The target was an immunity repressor: MTSRPTPSFAAWLTGEMRRVGYDPAERGGAARFARDTELNPAILSRLLRDKGTADIQTCRVLARRLGHTVPQVLAAAGLIAPDEADASPEPREYSRREHIAALVGDDPDAQEAVIALLRALKKWAS

The starting nanobody, numbered sequentially along its chain, was: QVQLVESGGGLVQAGGSLRLSCTASGRTYSLLTMAWFRQAPGKEREFLATVYWDDGEAYYMDSVKGRFTISRDKGKNTVYLQMDSLKPEDTAVYYCTARTYSRFGKEYWGQGTQVTVSS

Modelled complex:
Amino acid sequence: MTSRPTPSFAAWLTGEMRRVGYDPAERGGAARFARDTELNPAILSRLLRDKGTADIQTCRVLARRLGHTVPQVLAAAGLIAPDEADASPEPREYSRREHIAALVGDDPDAQEAVIALLRALKKWAS
Amino acid sequence: QVQLVESGGGLVQAGGSLRLSCTASGRTYSLLTMAWFRQAPGKEREFLATVYWDDGEAYYMDSVKGRFTISRDKGKNTVYLQMDSLKPEDTAVYYCTARTYSRFGKEYWGQGTQVTVSS
Repeated sequence: MTSRPTPSFAAWLTGEMRRVGYDPAERGGAARFARDTELNPAILSRLLRDKGTADIQTCRVLARRLGHTVPQVLAAAGLIAPDEADASPEPREYSRREHIAALVGDDPDAQEAVIALLRALKKWAS
Repeated sequence: QVQLVESGGGLVQAGGSLRLSCTASGRTYSLLTMAWFRQAPGKEREFLATVYWDDGEAYYMDSVKGRFTISRDKGKNTVYLQMDSLKPEDTAVYYCTARTYSRFGKEYWGQGTQVTVSS
């Protein structure tokens, strides 16, 4: 028994926009979304009709506004495989990296220095 | 798997306030967003607000902007919806949702909590 087909990007995008209060089938819905996200209205219109491919900047905007990661949007667009969208690290490592970033900021050198110290003290499970 | 449990619903008079809570459990280490929806009898489910787990940035439906405030407490894995100036049309079942960094952008839903606003 085959599963249901993966929706097209336009179908996916329509559902996600409706989820957050922008119905493209209603007059002005897509225009309001384009205005509120500062997307080019012509680009959004083409994407909603499966007439083109979102560039990386458009994917970033969509991800942030719709509550997704960029890889999740890329997978919805068929640009990467769905399992490539799930690039989460091991749960313990991900949580520790998030906590380290909260303590020392977004500086990657500082973060890696703390991680290296924790490894030397045998406090890092990697 | 993420499990979501809403609380704080109840009966309140018009003009009143209510605070809803939703606590996430299970694989909560990669929460991306949490959000609130509601569904009134005979109506489609309606998005209200969402909050990003990392920085607390929030987005609101125009109909509730200025009256509802979404917030989160990362230490308790809990999202809140502060509802002020309630109106009878806010009567609905309120649902908490969550999305994680897990593949496919899967969305998890709570069972809902009833809010009833009497005139």

All structures and outcomes here came from computation, so higher or lower affinity refers to a prediction and never to a measurement.

The first variant, Y29F/Y52R/Y101R, had much higher predicted affinity than the start. In CDR3, R101 kept the tyrosine's contact with target T69 and added packing and a backbone hydrogen bond with target A87. In CDR2, R52 gave up hydrogen bonds to the backbone of target A63, R64 and G67 for one to that of H68, and lay against R64 despite their like charges. In CDR1, F29 lost touch with target P91. The longer reach at 101 may have helped, but the swaps shared the credit, and all entered the baseline.

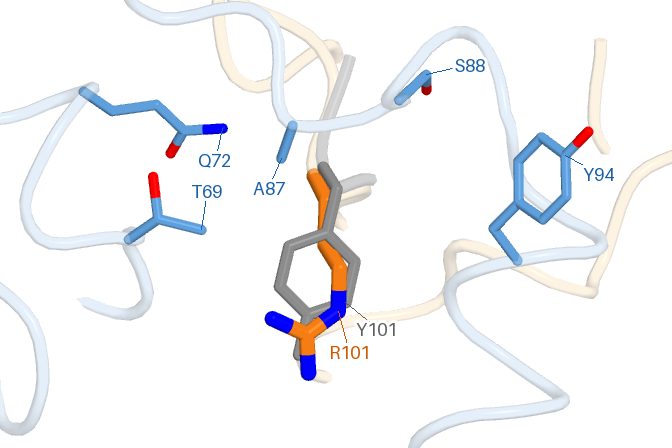
Y101R near target T69, Q72 and A87, with the old side chain gray, the new one orange and target residues blue. Throughout, dashed lines are the polar contacts of just the one model drawn; the text follows the consensus of the predictions, so the two can differ.

With R52N/R101Y, predicted affinity was lower. The pose shifted, N52 lacked the hydrogen bond to target H68, and Y101 kept target T69 but let go of A87. Binder T100 also lost its backbone hydrogen bond to target Q72. These losses plausibly explained the drop, and the baseline stood.

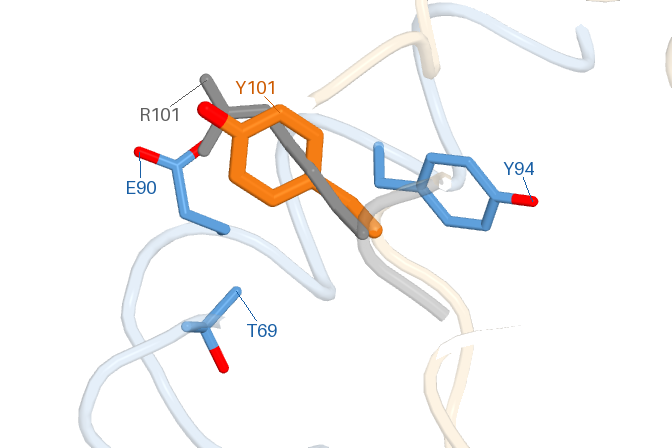
R101Y near target T69, E90 and Y94, with the old binder laid onto the new pose.

R99H/R103Q gave much lower predicted affinity. No reliable pose emerged, so only the old contacts offered clues. In CDR3, R99 had formed a salt bridge with target E16 and hydrogen bonds with L66, G67 and H68, while R103 had paired with target D83. Shorter, largely neutral side chains probably could not replace them. Both swaps were discarded.

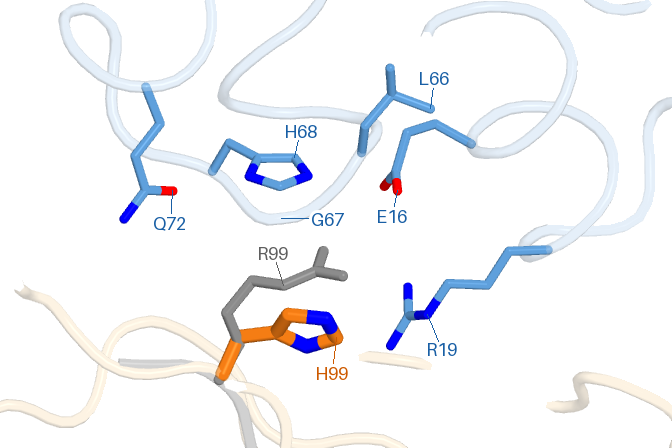
R99H near target E16, L66 and H68, with the variant laid onto the earlier pose.

Predicted affinity was about the same for F29I/E107D. I29 picked up packing against target P89 and Y94. The shorter D107, in CDR3, kept the salt bridge to target R19 but no longer packed against it. Gains and losses may have cancelled, and the baseline was retained.

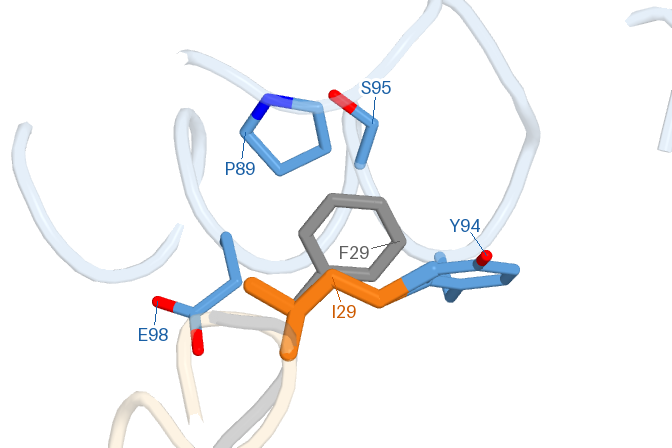
F29I near target P89 and Y94, with the old binder laid onto the new pose.

Next came Y59W/F104L, and predicted affinity was higher. In CDR2, W59 kept the contact with target R65 and reached D36; a broad indole ring is well suited to lying against arginine. In CDR3, L104 packed against target Q72, where the phenylalanine had met P82. Either swap could have outweighed binder R101's loss of target A87. This variant became the baseline.

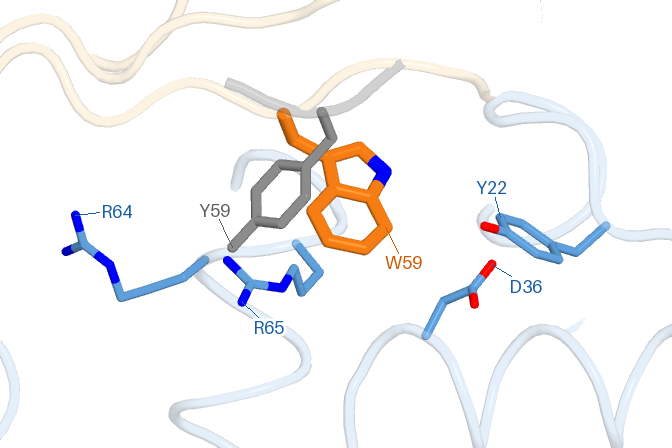
Y59W near target D36, R64 and R65.

L32F/L104A/E107D lowered predicted affinity. F32, in CDR1, touched target H68 and T69 just as leucine had, but A104 no longer reached target Q72, and D107 again kept only its salt bridge to R19. Binder R52 also lost its hydrogen bonds to the target backbone. Thinner packing was one possible cause, and nothing was kept.

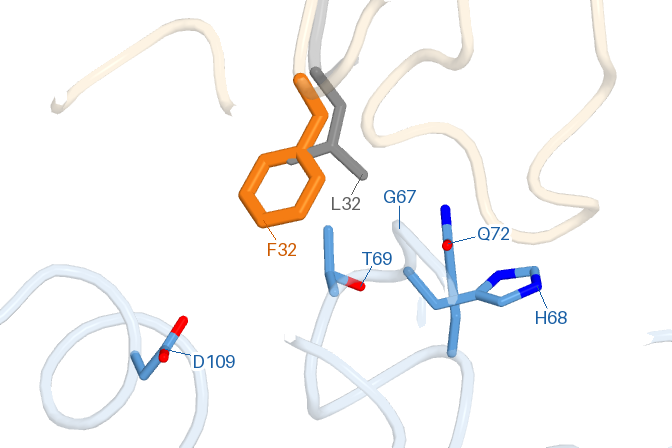
L32F near target G67, H68 and T69.

For R101H/E107W, predicted affinity was far lower. The complex could not be placed with confidence. R101 had rested on target T69, with its backbone bonded to Q72, and E107 had paired with target R19. Trading that acid for a bulky neutral ring ruled out the salt bridge, though the histidine may also have hurt. The baseline stayed.

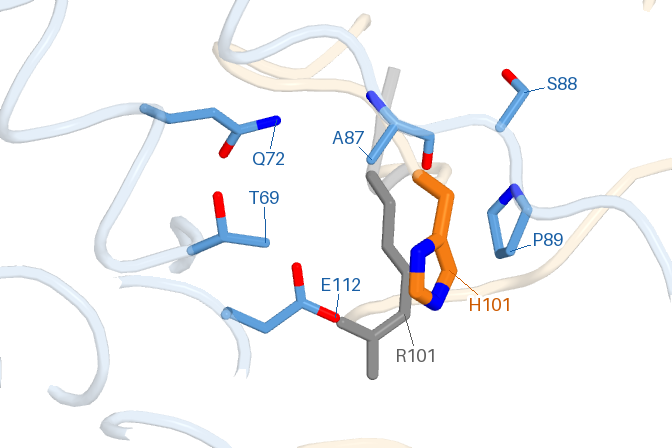
R101H near target T69, Q72 and A87, with the variant laid onto the earlier pose.

R99K/L104F came out lower in predicted affinity. Lysine preserved the salt bridge to target E16 and the hydrogen bond to H68, but lost the bond to L66's backbone and the packing on R19 and H68. F104 moved from target Q72 back to P82. Arginine's flat, branched head seemed to offer more than charge, although the second swap clouded that inference. Neither was adopted.

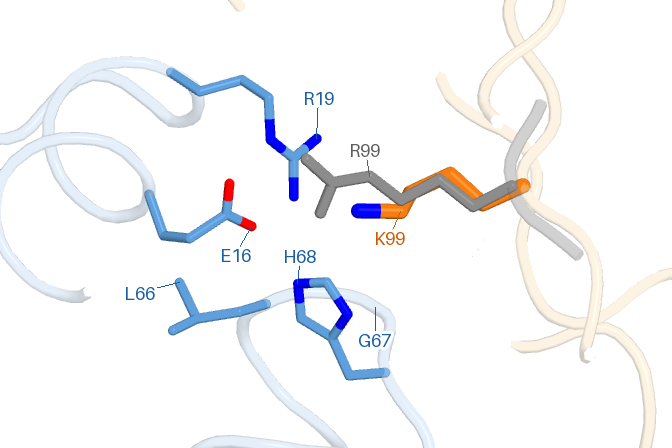
R99K near target E16, R19, L66 and H68.

R27Y/R52Y left predicted affinity essentially unchanged. Position 27, in CDR1, had no steady contact either way. Y52 still packed on target R64, shedding both the backbone hydrogen bonds to A63 and H68 and the like-charge pairing with R64. Those effects perhaps offset each other, so arginine did not look essential here. The baseline kept it.

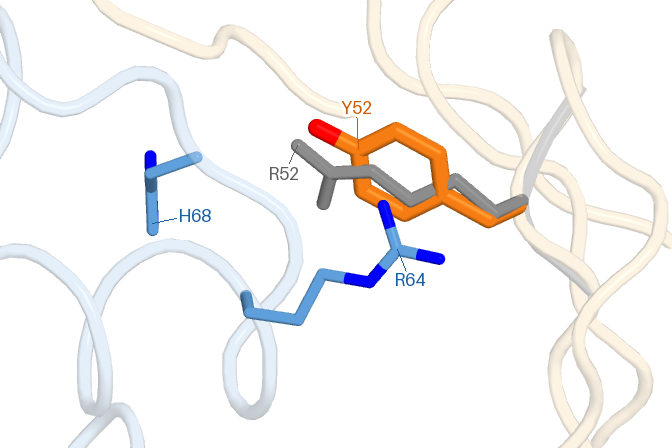
R52Y near target R64 and H68, with the old binder laid onto the new pose.

Under R52Y/T100L/R101Y, predicted affinity fell a long way. The contacts did not explain this: Y52 held on to target A63, R64 and H68, and L100 and Y101 preserved the links to target Q72 and T69. Since R52Y had just been tolerated, suspicion fell on the CDR3 swaps. The variant was set aside.

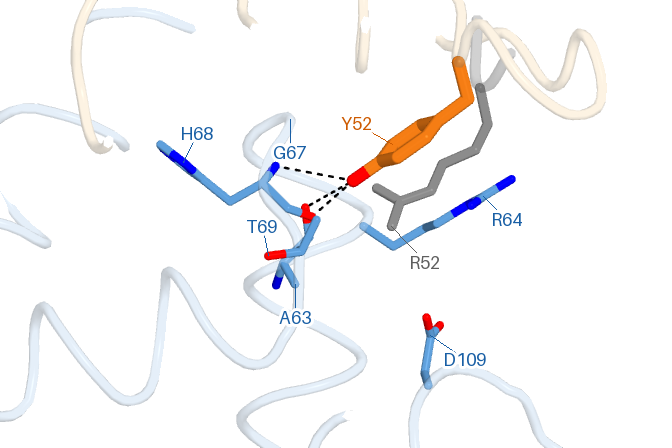
R52Y near target A63, R64 and H68.

S102R on its own produced higher predicted affinity. Both serine and arginine at this CDR3 position only grazed target Q72 and D86, so no new contact accounted for the gain. Longer-range attraction to the acidic stretch around target D86 was a possibility. R102 joined the baseline.

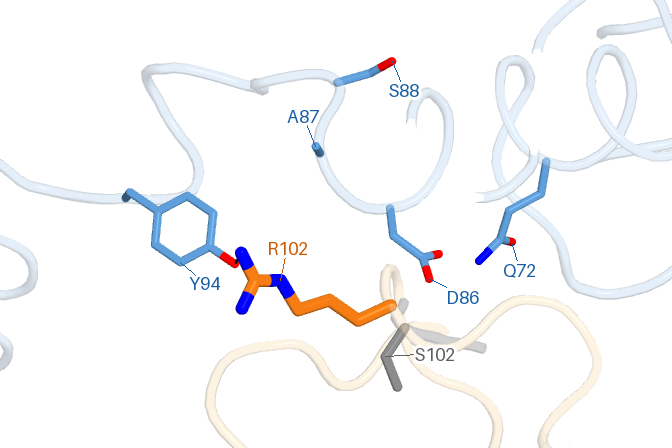
S102R near target Q72, D86 and A87.

Predicted affinity was lower with T100S/L104D. S100 lost the backbone hydrogen bond to target Q72. D104 lost leucine's packing on Q72 and its backbone bond to target D86. An acid probably sat poorly near that aspartate, but either swap could have loosened the loop. The baseline was unchanged.

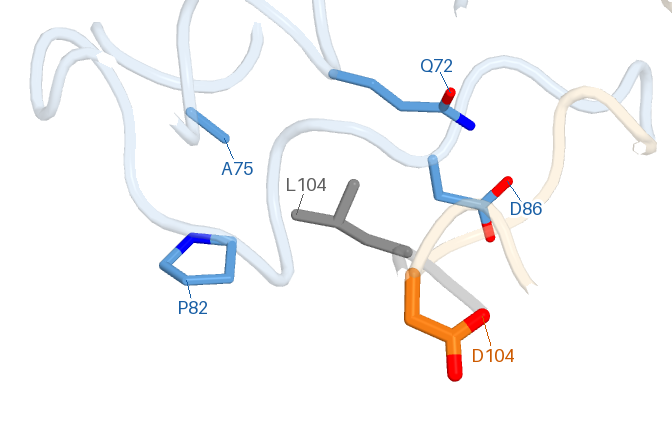
L104D near target Q72, A75 and D86.

E57A/W59D/R101L brought a large drop in predicted affinity. In CDR2, A57 forfeited the salt bridge to target R64, and D59 only brushed R65 where tryptophan had covered both arginines. Opposite charge apparently did not make up for these losses. L101 also slackened the hold on target T69 and Q72. None of these swaps was carried forward.

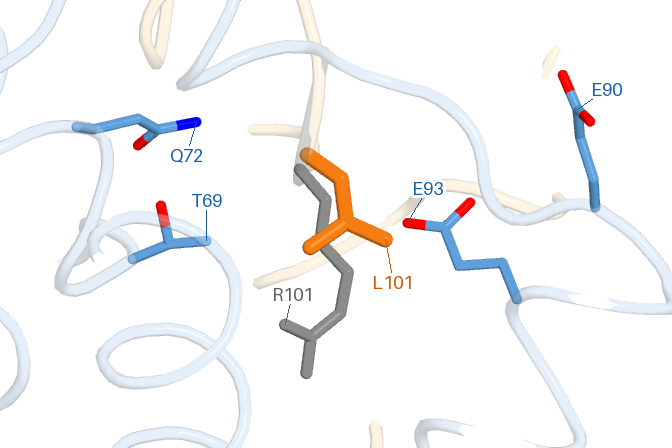
R101L near target T69, Q72 and E90.

D54E made no appreciable difference to predicted affinity. Neither acid at this CDR2 position touched the target steadily, so the extra methylene presumably had nothing to act on. The baseline kept D54.

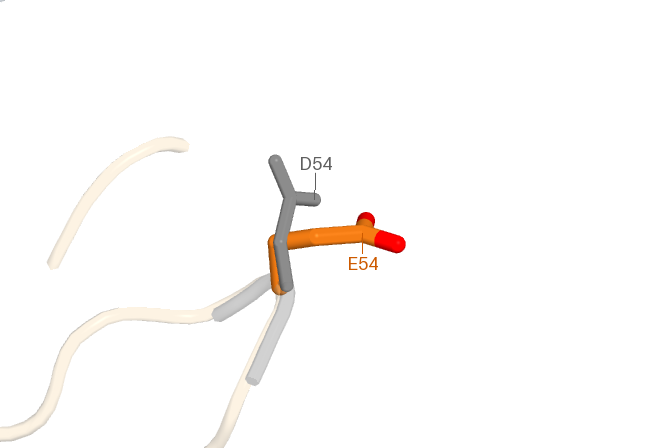
D54E, with no target residue close enough to be drawn.

With R52N/R99Y/R102S, predicted affinity was much lower. No dependable pose was found. The variant removed R52 from beside target R64, took away R99's charge near target E16, and undid the favorable swap at 102. The result fitted an important role for R99 without isolating it, and the baseline remained.

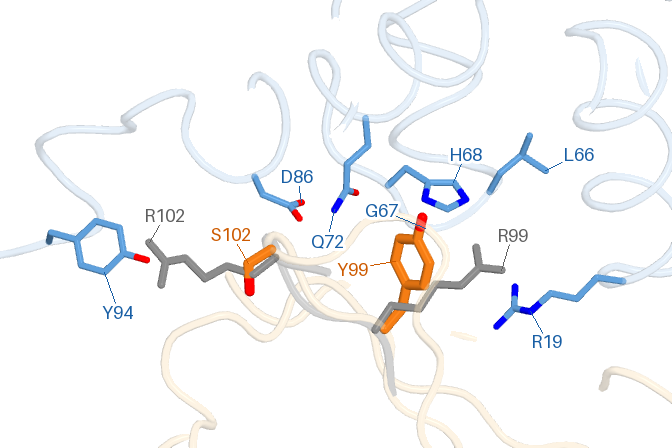
R99Y/R102S near target R19, H68, Q72 and D86, with the variant laid onto the earlier pose.

The best design overall was therefore the baseline carrying Y29F/Y52R/Y59W/Y101R/S102R/F104L. It had a confidently modelled interface and much higher predicted affinity than the start.

Its sequence was: QVQLVESGGGLVQAGGSLRLSCTASGRTFSLLTMAWFRQAPGKEREFLATVRWDDGEAWYMDSVKGRFTISRDKGKNTVYLQMDSLKPEDTAVYYCTARTRRRLGKEYWGQGTQVTVSS

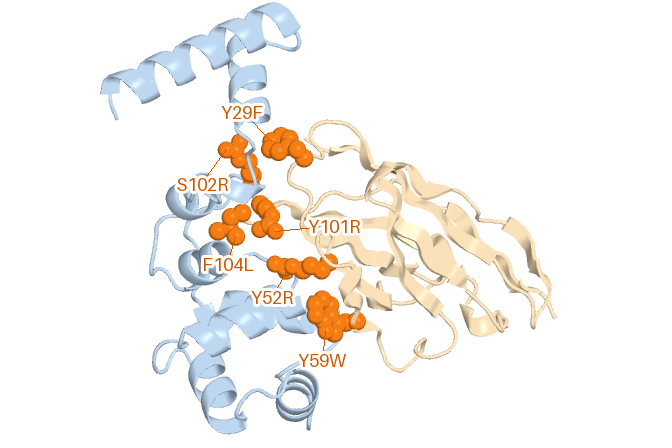
The final complex, with the target pale blue, the binder pale orange and the changed side chains as orange spheres.

So what did this target want? The predictions favored arginine at binder position 99, bridging to target E16 and hydrogen bonding to L66 and H68, with an acid at 107 paired to target R19. They favored arginines at 101 and 102 as well, and T100 and L104 holding the loop against target Q72. Around target R64 and R65, the preferred design offered the acids D55 and E57, a broad aromatic at 59, and arginine at 52, where tyrosine was also tolerated. Binder L32 covered target H68 and T69, while framework F37, F47 and M61 met target R19, V20 and G21. Binder positions 27, 29 and 54 appeared more forgiving.

The predictions disfavored variants that replaced R99 or R101, removed the acid at 57 or 107, or put a small or acidic residue at 59 or 104. Those swaps always came with others, so the warnings applied most firmly to the combinations tested. Only S102R was shown to raise predicted affinity by itself.